# A minibinder against a GIY-YIG domain-containing protein

The starting design is a helical minibinder of 94 residues, set against a GIY-YIG domain-containing protein from the Terrabacteria group.

Target sequence: MNDQVRRKELRAQYKQTHPEAGVYRIINHENSKVLLSSSPNLASVRNRLAFAKSTNSPGALDQRLRDDIRRFGIDAFSLEILEVLETKPEMTPAEIRDDLAVLEELWRERQDPLLLY

Starting binder sequence: SPEAVARFLDASLRAVAEAQETMPGDPASFRRAERELDALERILAAAGLDEPTARRLSRKIGLLAQRLRILAEHGMNANEYAEAKYGSPLVPPR

Predicted starting complex, target first:
Amino acid sequence: MNDQVRRKELRAQYKQTHPEAGVYRIINHENSKVLLSSSPNLASVRNRLAFAKSTNSPGALDQRLRDDIRRFGIDAFSLEILEVLETKPEMTPAEIRDDLAVLEELWRERQDPLLLY
Amino acid sequence: SPEAVARFLDASLRAVAEAQETMPGDPASFRRAERELDALERILAAAGLDEPTARRLSRKIGLLAQRLRILAEHGMNANEYAEAKYGSPLVPPR
């Protein structure tokens, strides 16, 4: 099987699935600092950042970013999805939250603590 | 001490997570990674840690084992899998 076909199939599966839970970071490209966090709804995070950029309004974004958004501008910031939490339909919201916390901890251990918001 | 065992398990699992990102995508590498997780789970089971700590570490092992199973099914390391499935998930250029 061609590796490009396999990659296309994986990408198509991802696009067909509902917005999923996972770990992400928002990167300030002016100073390399990152906000590391998790969400049960990564699409919501993506939409909030896109909305803030399109309206030049930081209102709904994480409070930890506000001073640097004011200083460097919202266009300095971008979203990176680090890992999607693979979930099953029977998982409760509490179970998803617990797993997100552990997955976020794994990723936090990989970040430079001096560059974390 | 229980605290030292917990720190060892945390450090070992961080190393496992990092190795999954760049390891070769062949069956022998996946089997080696699986054996390492199995060994860490046995250490956890024997350690007598308090229940919250044991549960957190058990969940971490479980998540890495599930990731490893997915990686093995696709013959990819974690970096390759993420690129293939999610693309470059940064905010699109203006």
């Amino acid at each position: 099987m061609n590796d490009q076909v396999r990659r296309k199939e994986l990408r198509a599966q991802y696009k067909q699935t509902h917005p999923e839970a996972g770990v992400y970071r928002i990167i300030n490209h002016e100073n390399s600092k990152v906000l590391l966090s998790s969400s049960p709804n990564l699409a919501s995070v993506r939409n909030r950042l896109a909305f803030a950029k399109s309206t030049n309004s930081p209102g709904a974004l994480d409070q930890r970013l506000r001073d640097d958004i004011r200083r460097f501008g919202i266009d300095a910031f971008s979203l990176e999805i680090l890992e999607v939490l693979e979930t099953k339909p029977e998982m409760t919201p509490a179970e998803i939250r617990d797993d997100l916390a552990v997955l976020e901890e794994l990723w936090r251990e990989r970040q430079d603590p001096l560059l974390l918001y | 001490s229980p605290e030292a065992v917990a720190r060892f398990l945390d450090a070992s699992l961080r190393a496992v997570a990092e190795a999954q990102e760049t390891m070769p995508g062949d069956p022998a590498s996946f089997r080696r990674a699986e054996r390492e997780l199995d060994a860490l789970e046995r250490i956890l089971a024997a350690a007598g840690l308090d229940e919250p700590t044991a549960r957190r570490l058990s969940r971490k092992i479980g998540l890495l084992a599930q990731r490893l199973r997915i990686l093995a099914e696709h013959g990819m390391n974690a970096n390759e899998y993420a690129e293939a499935k999610y693309g470059s998930p940064l905010v699109p250029p203006r």

All structures and binding effects described here are computed predictions, not laboratory measurements.

The binder's third helix lies along an acidic target helix. Binder R56, R59 and K60 form salt bridges among target D98, D99, E105 and E109, while binder L63 and L64 cover target V102, L103 and L106. Further along, binder R67 pairs with target E83, Q66 and I70 lean on target E86, and Y86 of the fourth helix meets target V84. From the first helix, binder E18 and E21 pair with target R110. Each step modifies the incumbent, the best design so far.

## Step 1: R59->I

With R59->I in the third helix, the modelled interaction gets much stronger. The arginine formed salt bridges with target D98 and D99 and touched V102. Isoleucine rests against target D99 and V102, the binder shifts, and binder R55 takes over the bridge to D98. A compact nonpolar side chain probably suits the surface around V102, while a neighbor satisfies the charge. The variant becomes the incumbent.

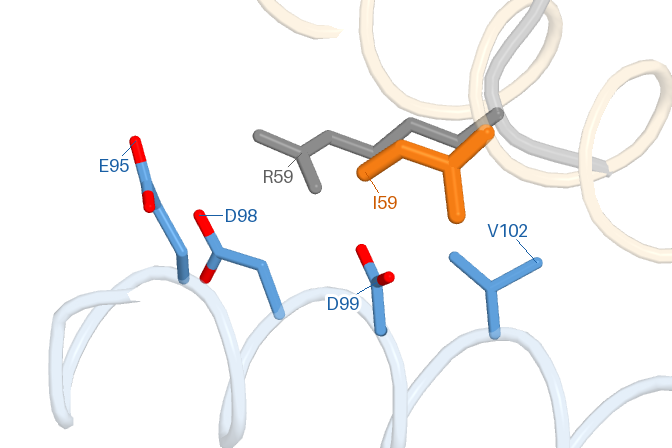
R59->I beside target E95, D98, D99 and V102, with the old side chain gray, the new one orange and target residues blue. Each close-up shows one of several predicted models, with close polar atoms joined by dashes; the text follows the consensus of the predictions, so the two can differ.

## Step 2: E21->L and L63->F

The design carrying E21->L and L63->F ranks far lower. Binder E21 paired with target R110, and L63 sat against target V102 and L103, but the variant has no reliable placement. Lost charge pairing or an oversized ring could be responsible. Neither replacement is kept.

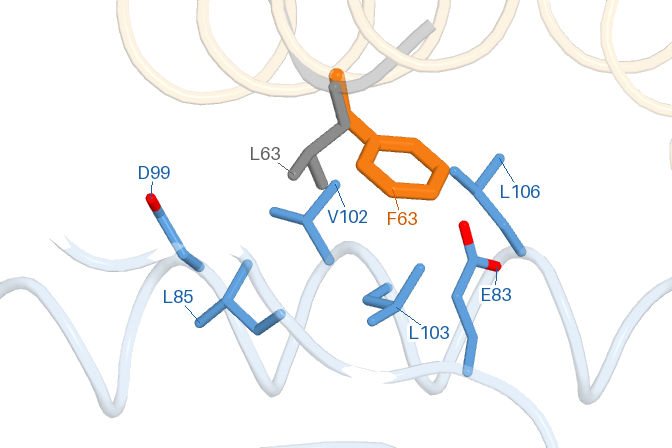
L63->F with target E83, L85, D99, V102, L103 and L106.

## Step 3: Q66->N and S88->R

Together, Q66->N and S88->R are predicted to be beneficial. The shorter N66 only grazes target E86. In the binder's final loop, S88 offered a hydrogen bond to target E80; arginine makes a salt bridge there, lies against L82 and hydrogen-bonds to the I81 backbone. This fuller engagement of the target strand is a plausible source of the gain, though the replacements are not tested separately. Both enter the incumbent.

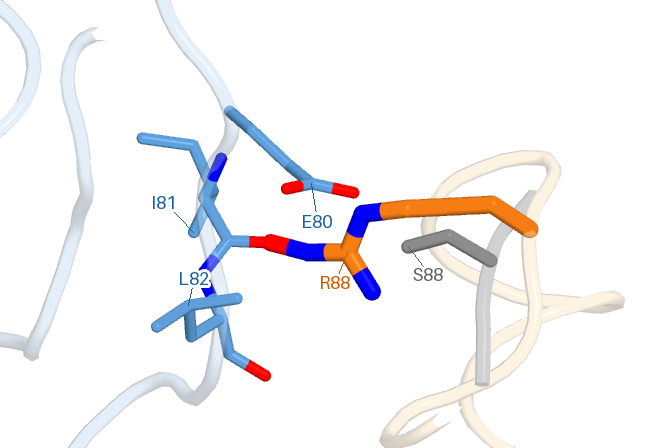
S88->R with target E80, I81 and L82.

## Step 4: R56->P and R88->E

With R56->P and R88->E, the binder is predicted to bind much more weakly. P56 gives up the salt bridge to target E105 and may distort the third helix. E88 leaves target E80, I81 and L82 for target R11 as the binder moves. Both replacements remove positive charge that faced a carboxylate, which may explain why the incumbent prevails.

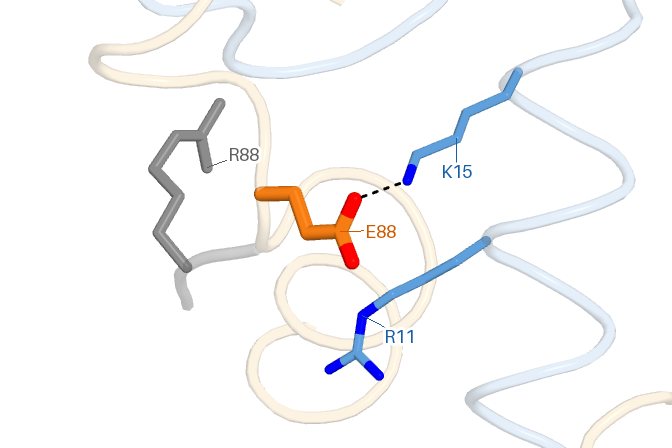
R88->E with target R11 and K15, the old binder superposed on the new pose.

## Step 5: E21->R and R69->K

The pair E21->R and R69->K ranks far below the incumbent. Binder R21 reaches target W107, but sets a positive charge near target R110, where glutamate formed a salt bridge. Binder position 69 loses only a marginal contact with target E86. Repulsion at R110 seems the likelier cause, and both replacements are dropped.

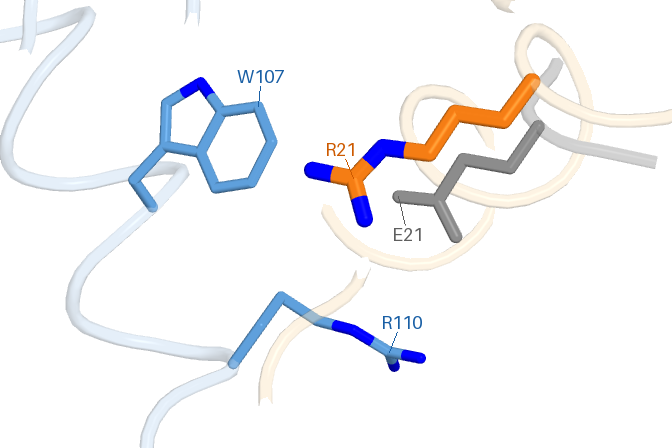
E21->R with target W107 and R110.

## Step 6: V91->A

V91->A is predicted to be neutral. This loop valine touched target W107 and R110, whereas alanine makes no lasting contact. Meanwhile, binder L64 meets target L106 and N66 hydrogen-bonds to target E86. The valine's contacts appear dispensable or readily offset, and the incumbent stays.

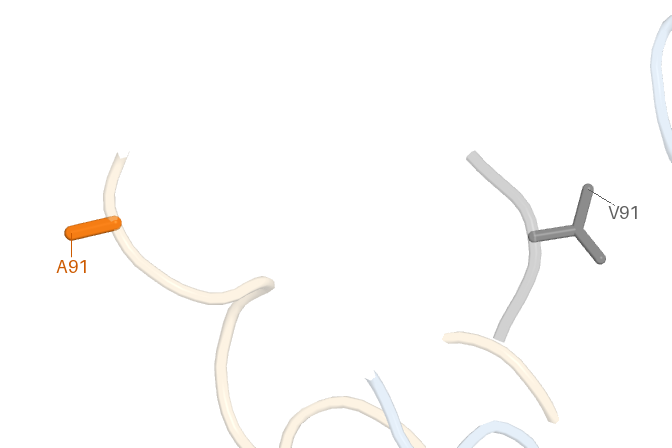
V91->A, the old binder superposed on the new pose, with no target residue near enough to draw.

## Step 7: E18->D and I70->T

The modelled interaction gets weaker with E18->D and I70->T. Binder D18 forms a salt bridge with target R110 in place of the longer glutamate's packing, and position 70 brushes target E86 both before and after. Binder R88 also stops packing against target E80. Reduced packing may outweigh the new charge pair. The variant is set aside.

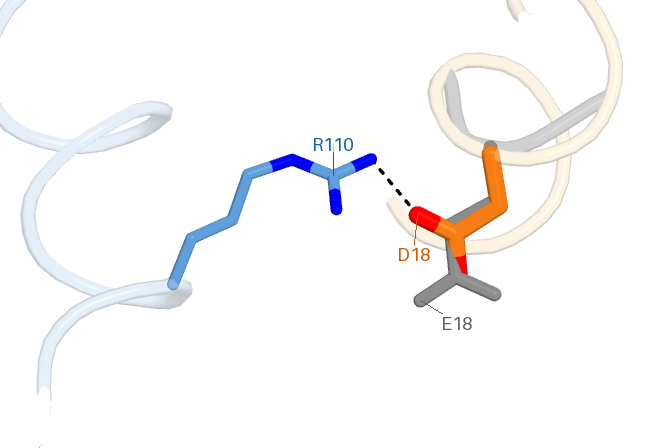
E18->D with target R110, the old binder superposed on the new pose.

## Step 8: E21->D and R94->K

E21->D with R94->K ranks about level with the incumbent, which is retained. Aspartate preserves the salt bridge to target R110, suggesting that charge matters more than length at binder position 21. The terminal K94 no longer crowds R110 with like charge, but binder R67 now approaches it.

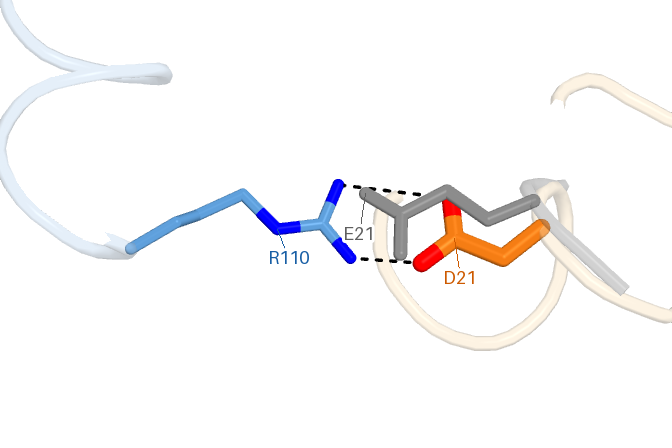
E21->D with target R110.

## Step 9: R67->P and V91->M

Combining R67->P and V91->M is predicted to be strongly deleterious, and both are discarded. Binder R67 paired with target E83, and V91 touched target W107 and R110; the variant finds no convincing pose. Proline is the natural suspect, since it removes the charge and lacks the backbone NH that a helix uses for hydrogen bonding.

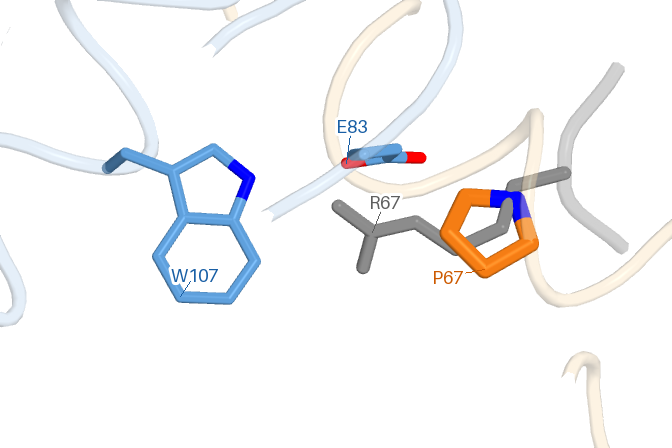
R67->P with target E83 and W107, the variant superposed on the earlier design's pose.

## Step 10: K60->Y and Y86->H

With K60->Y and Y86->H, the design ranks much lower. Binder K60 laid its hydrocarbon stem over target V102 and L106 and its amine against E109; tyrosine keeps only the L106 contact. Binder H86 touches target V84, but loses the hydrogen bond to its backbone and the contact with I81. Lysine's dual character may be hard to replace, though either change could contribute. The incumbent holds.

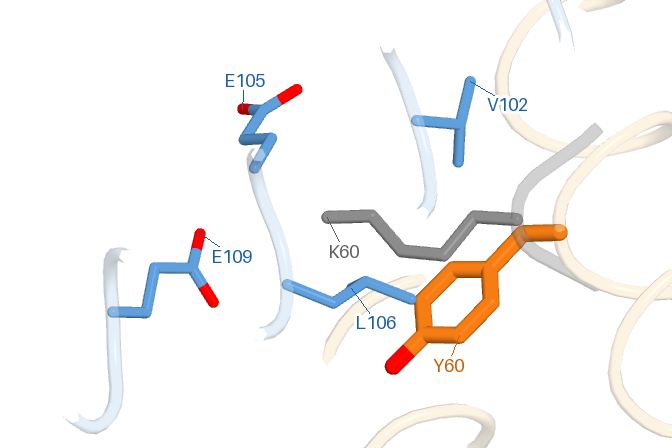
K60->Y with target V102, E105, L106 and E109.

## Step 11: E18->K and R56->E

E18->K and R56->E give a binder predicted to bind far more weakly, so neither is adopted. Binder E18 lay against target R110 and R56 paired with target E105. The new complex cannot be placed with confidence, plausibly because each reversal would bring like charges together.

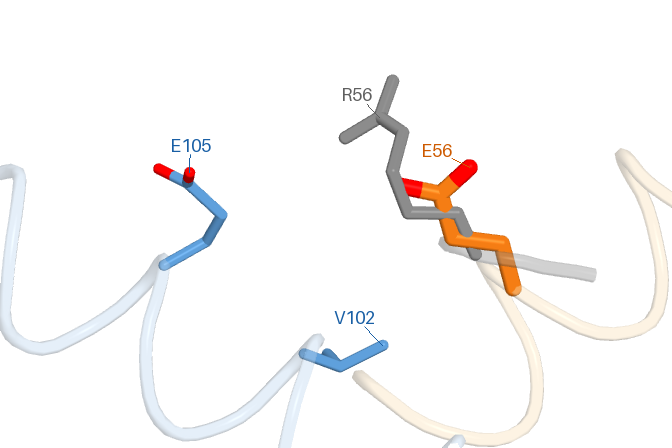
R56->E with target V102 and E105.

## Step 12: L63->Y and R94->K

The modelled interaction gets much weaker with L63->Y and R94->K, and the incumbent stands. No dependable pose remains. R94->K was part of a neutral pair in step 8, which points toward binder position 63. Both aromatic replacements there accompany a lost pose, suggesting that the space against target V102 and L103 fits leucine better than a ring.

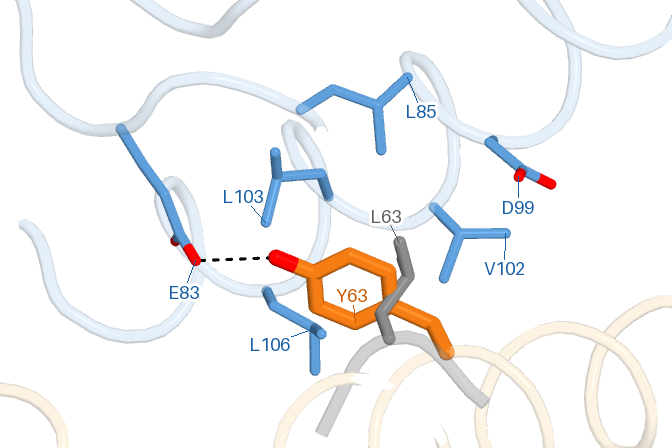
L63->Y with target E83, L85, D99, V102, L103 and L106.

## Step 13: R56->S

On its own, R56->S ranks far lower and is not kept. Serine is short and uncharged, so it cannot reproduce the salt bridge to target E105, and the pose becomes uncertain. This isolates binder R56 as important. Loss of its positive charge would also fit the proline and glutamate results.

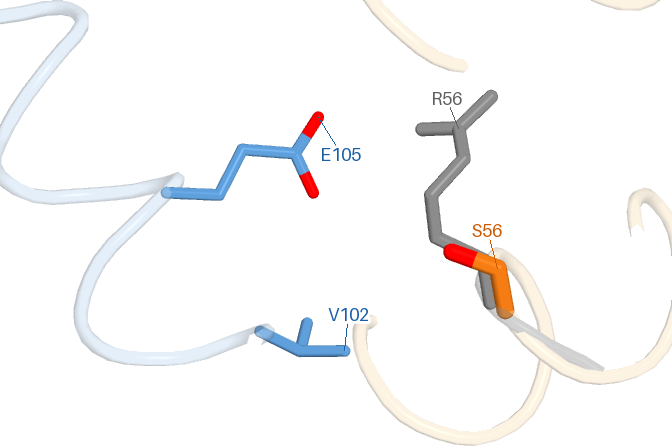
R56->S with target V102 and E105, the variant superposed on the earlier design's pose.

## Step 14: E18->W and I59->N

E18->W with I59->N is predicted to be highly deleterious. Binder W18 still lies against target R110, but N59 scarcely reaches target V102, where isoleucine covered D98, D99 and V102. The binder shifts, and its R88 loses target E80 and L82. A polar amide probably substitutes poorly for isoleucine's packing, although tryptophan may share the blame. The incumbent is unchanged.

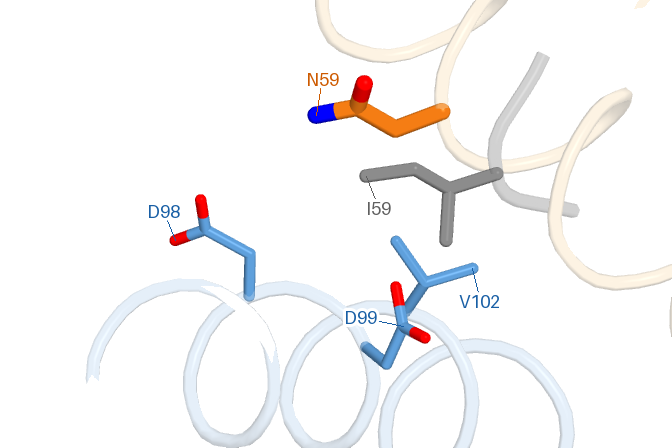
I59->N with target D98, D99 and V102.

## Step 15: Y86->R and L90->V

Y86->R and L90->V leave the ranking about the same and are not carried forward. Binder R86 abandons target I81 and V84 to pair with E80, despite the nearby target R25. In the shifted pose, binder R88 releases E80 and V90 lacks leucine's contact with target W107. One arginine apparently stands in for the other.

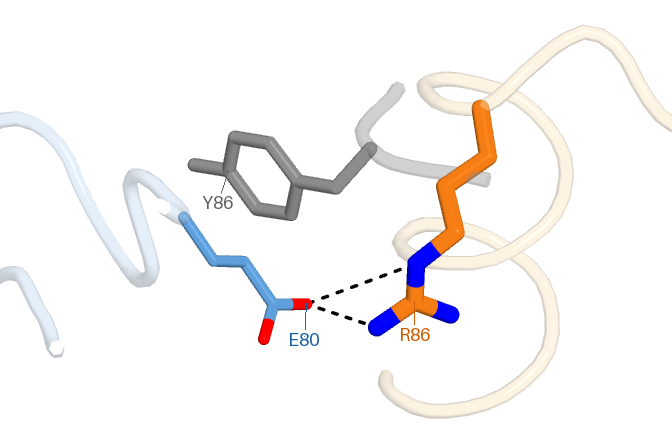
Y86->R with target E80, the old binder superposed on the new pose.

## Step 16: N66->K and R88->V

A binder with N66->K and R88->V is predicted to bind much more weakly. Binder K66 gains a salt bridge to target E86. V88 still touches target E80, but loses the charge pair, the L82 contact and the hydrogen bond to the I81 backbone. With no substitute arginine, that loss may outweigh the new bridge. Both replacements are rejected.

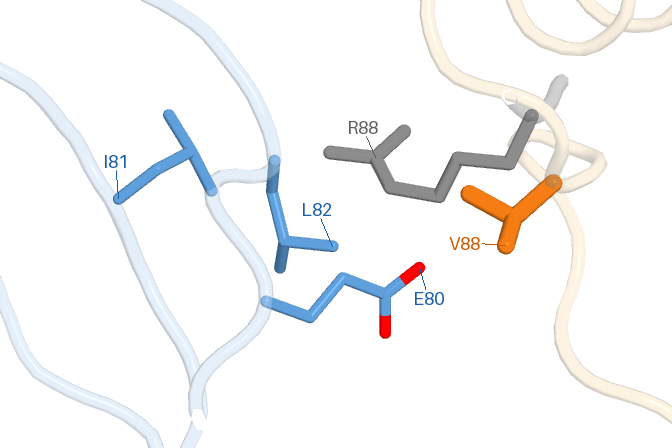
R88->V with target E80, I81 and L82.

## Step 17: F30->Y and A78->L

The modelled interaction gets stronger with F30->Y and A78->L. Binder position 30, in the second helix, has no persistent target contact in either form. In the fourth helix, L78 reaches target W107, which alanine did not, while binder R88 slips off target L82. Nonpolar packing on the tryptophan ring is the visible explanation, though an indirect effect of Y30 remains possible. Both join the incumbent.

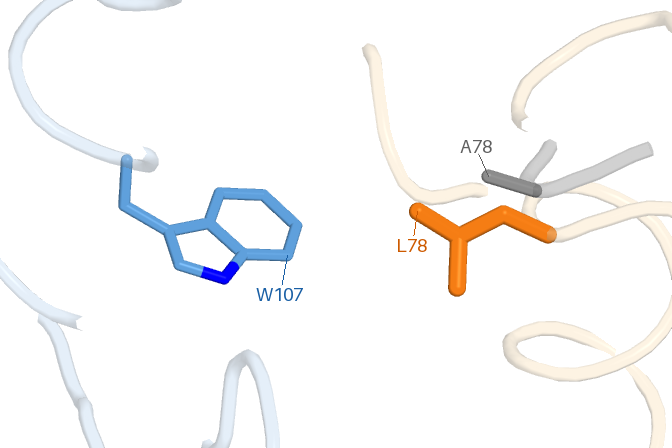
A78->L with target W107.

## Step 18: Y86->I and L90->R

The combination of Y86->I and L90->R is predicted to be neutral, so the incumbent remains. Binder I86 preserves the contact with target I81. R90 loses leucine's contact with target W107, and binder R88 loses its hydrogen bond to the I81 backbone. These positions appear fairly tolerant.

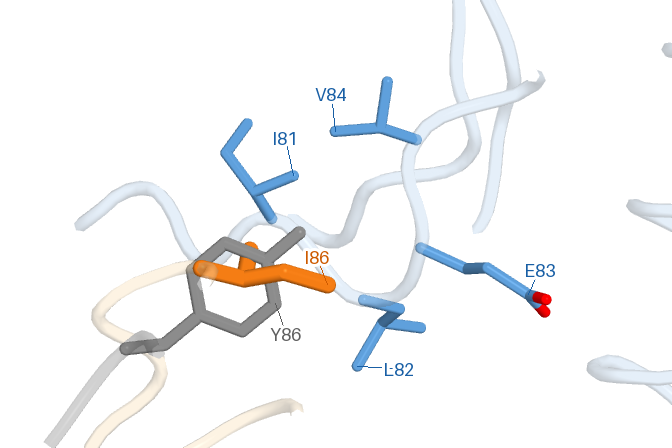
Y86->I with target I81, L82, E83 and V84.

## The final design

The best design comes from step 17 and carries F30->Y, R59->I, Q66->N, A78->L and S88->R. It ranks far higher than the start, and its interface is predicted with confidence.

Final binder sequence: SPEAVARFLDASLRAVAEAQETMPGDPASYRRAERELDALERILAAAGLDEPTARRLSIKIGLLANRLRILAEHGMNLNEYAEAKYGRPLVPPR

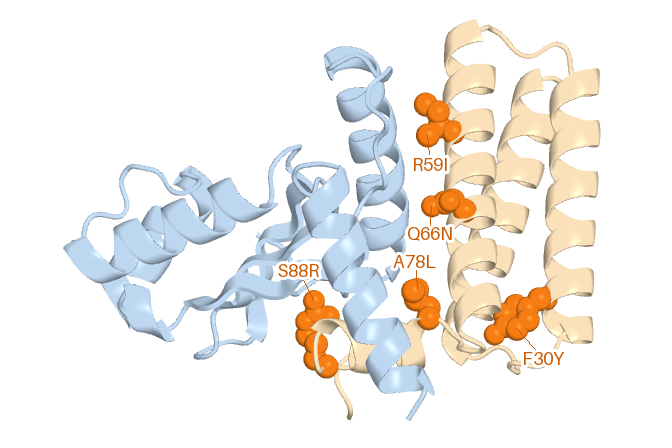
The final complex, target pale blue and binder pale orange, with side chains that differ from the start as orange spheres.

## What this target wants

The predictions favor a helix that covers target V102, L103 and L106 with aliphatic side chains at binder positions 59, 63 and 64, bordered by positive charges. Binder R55 faces target D98, R56 faces E105, K60 faces E105 and E109, and R67 faces E83. The clearest evidence is for I59 and R56, each tested by a single replacement.

Around this core, the favored designs offer acidic side chains at binder positions 18 and 21 to target R110, an arginine near target E80, and leucine at position 78 against target W107, although these preferences rest on paired replacements. Binder positions 86, 90, 91 and 94 allow some variation.

The modelled results argue against rings at binder positions 60 and 63, asparagine at 59, proline in the third helix, reversed charges opposite target E105 or R110, and leaving target E80 without a positive partner.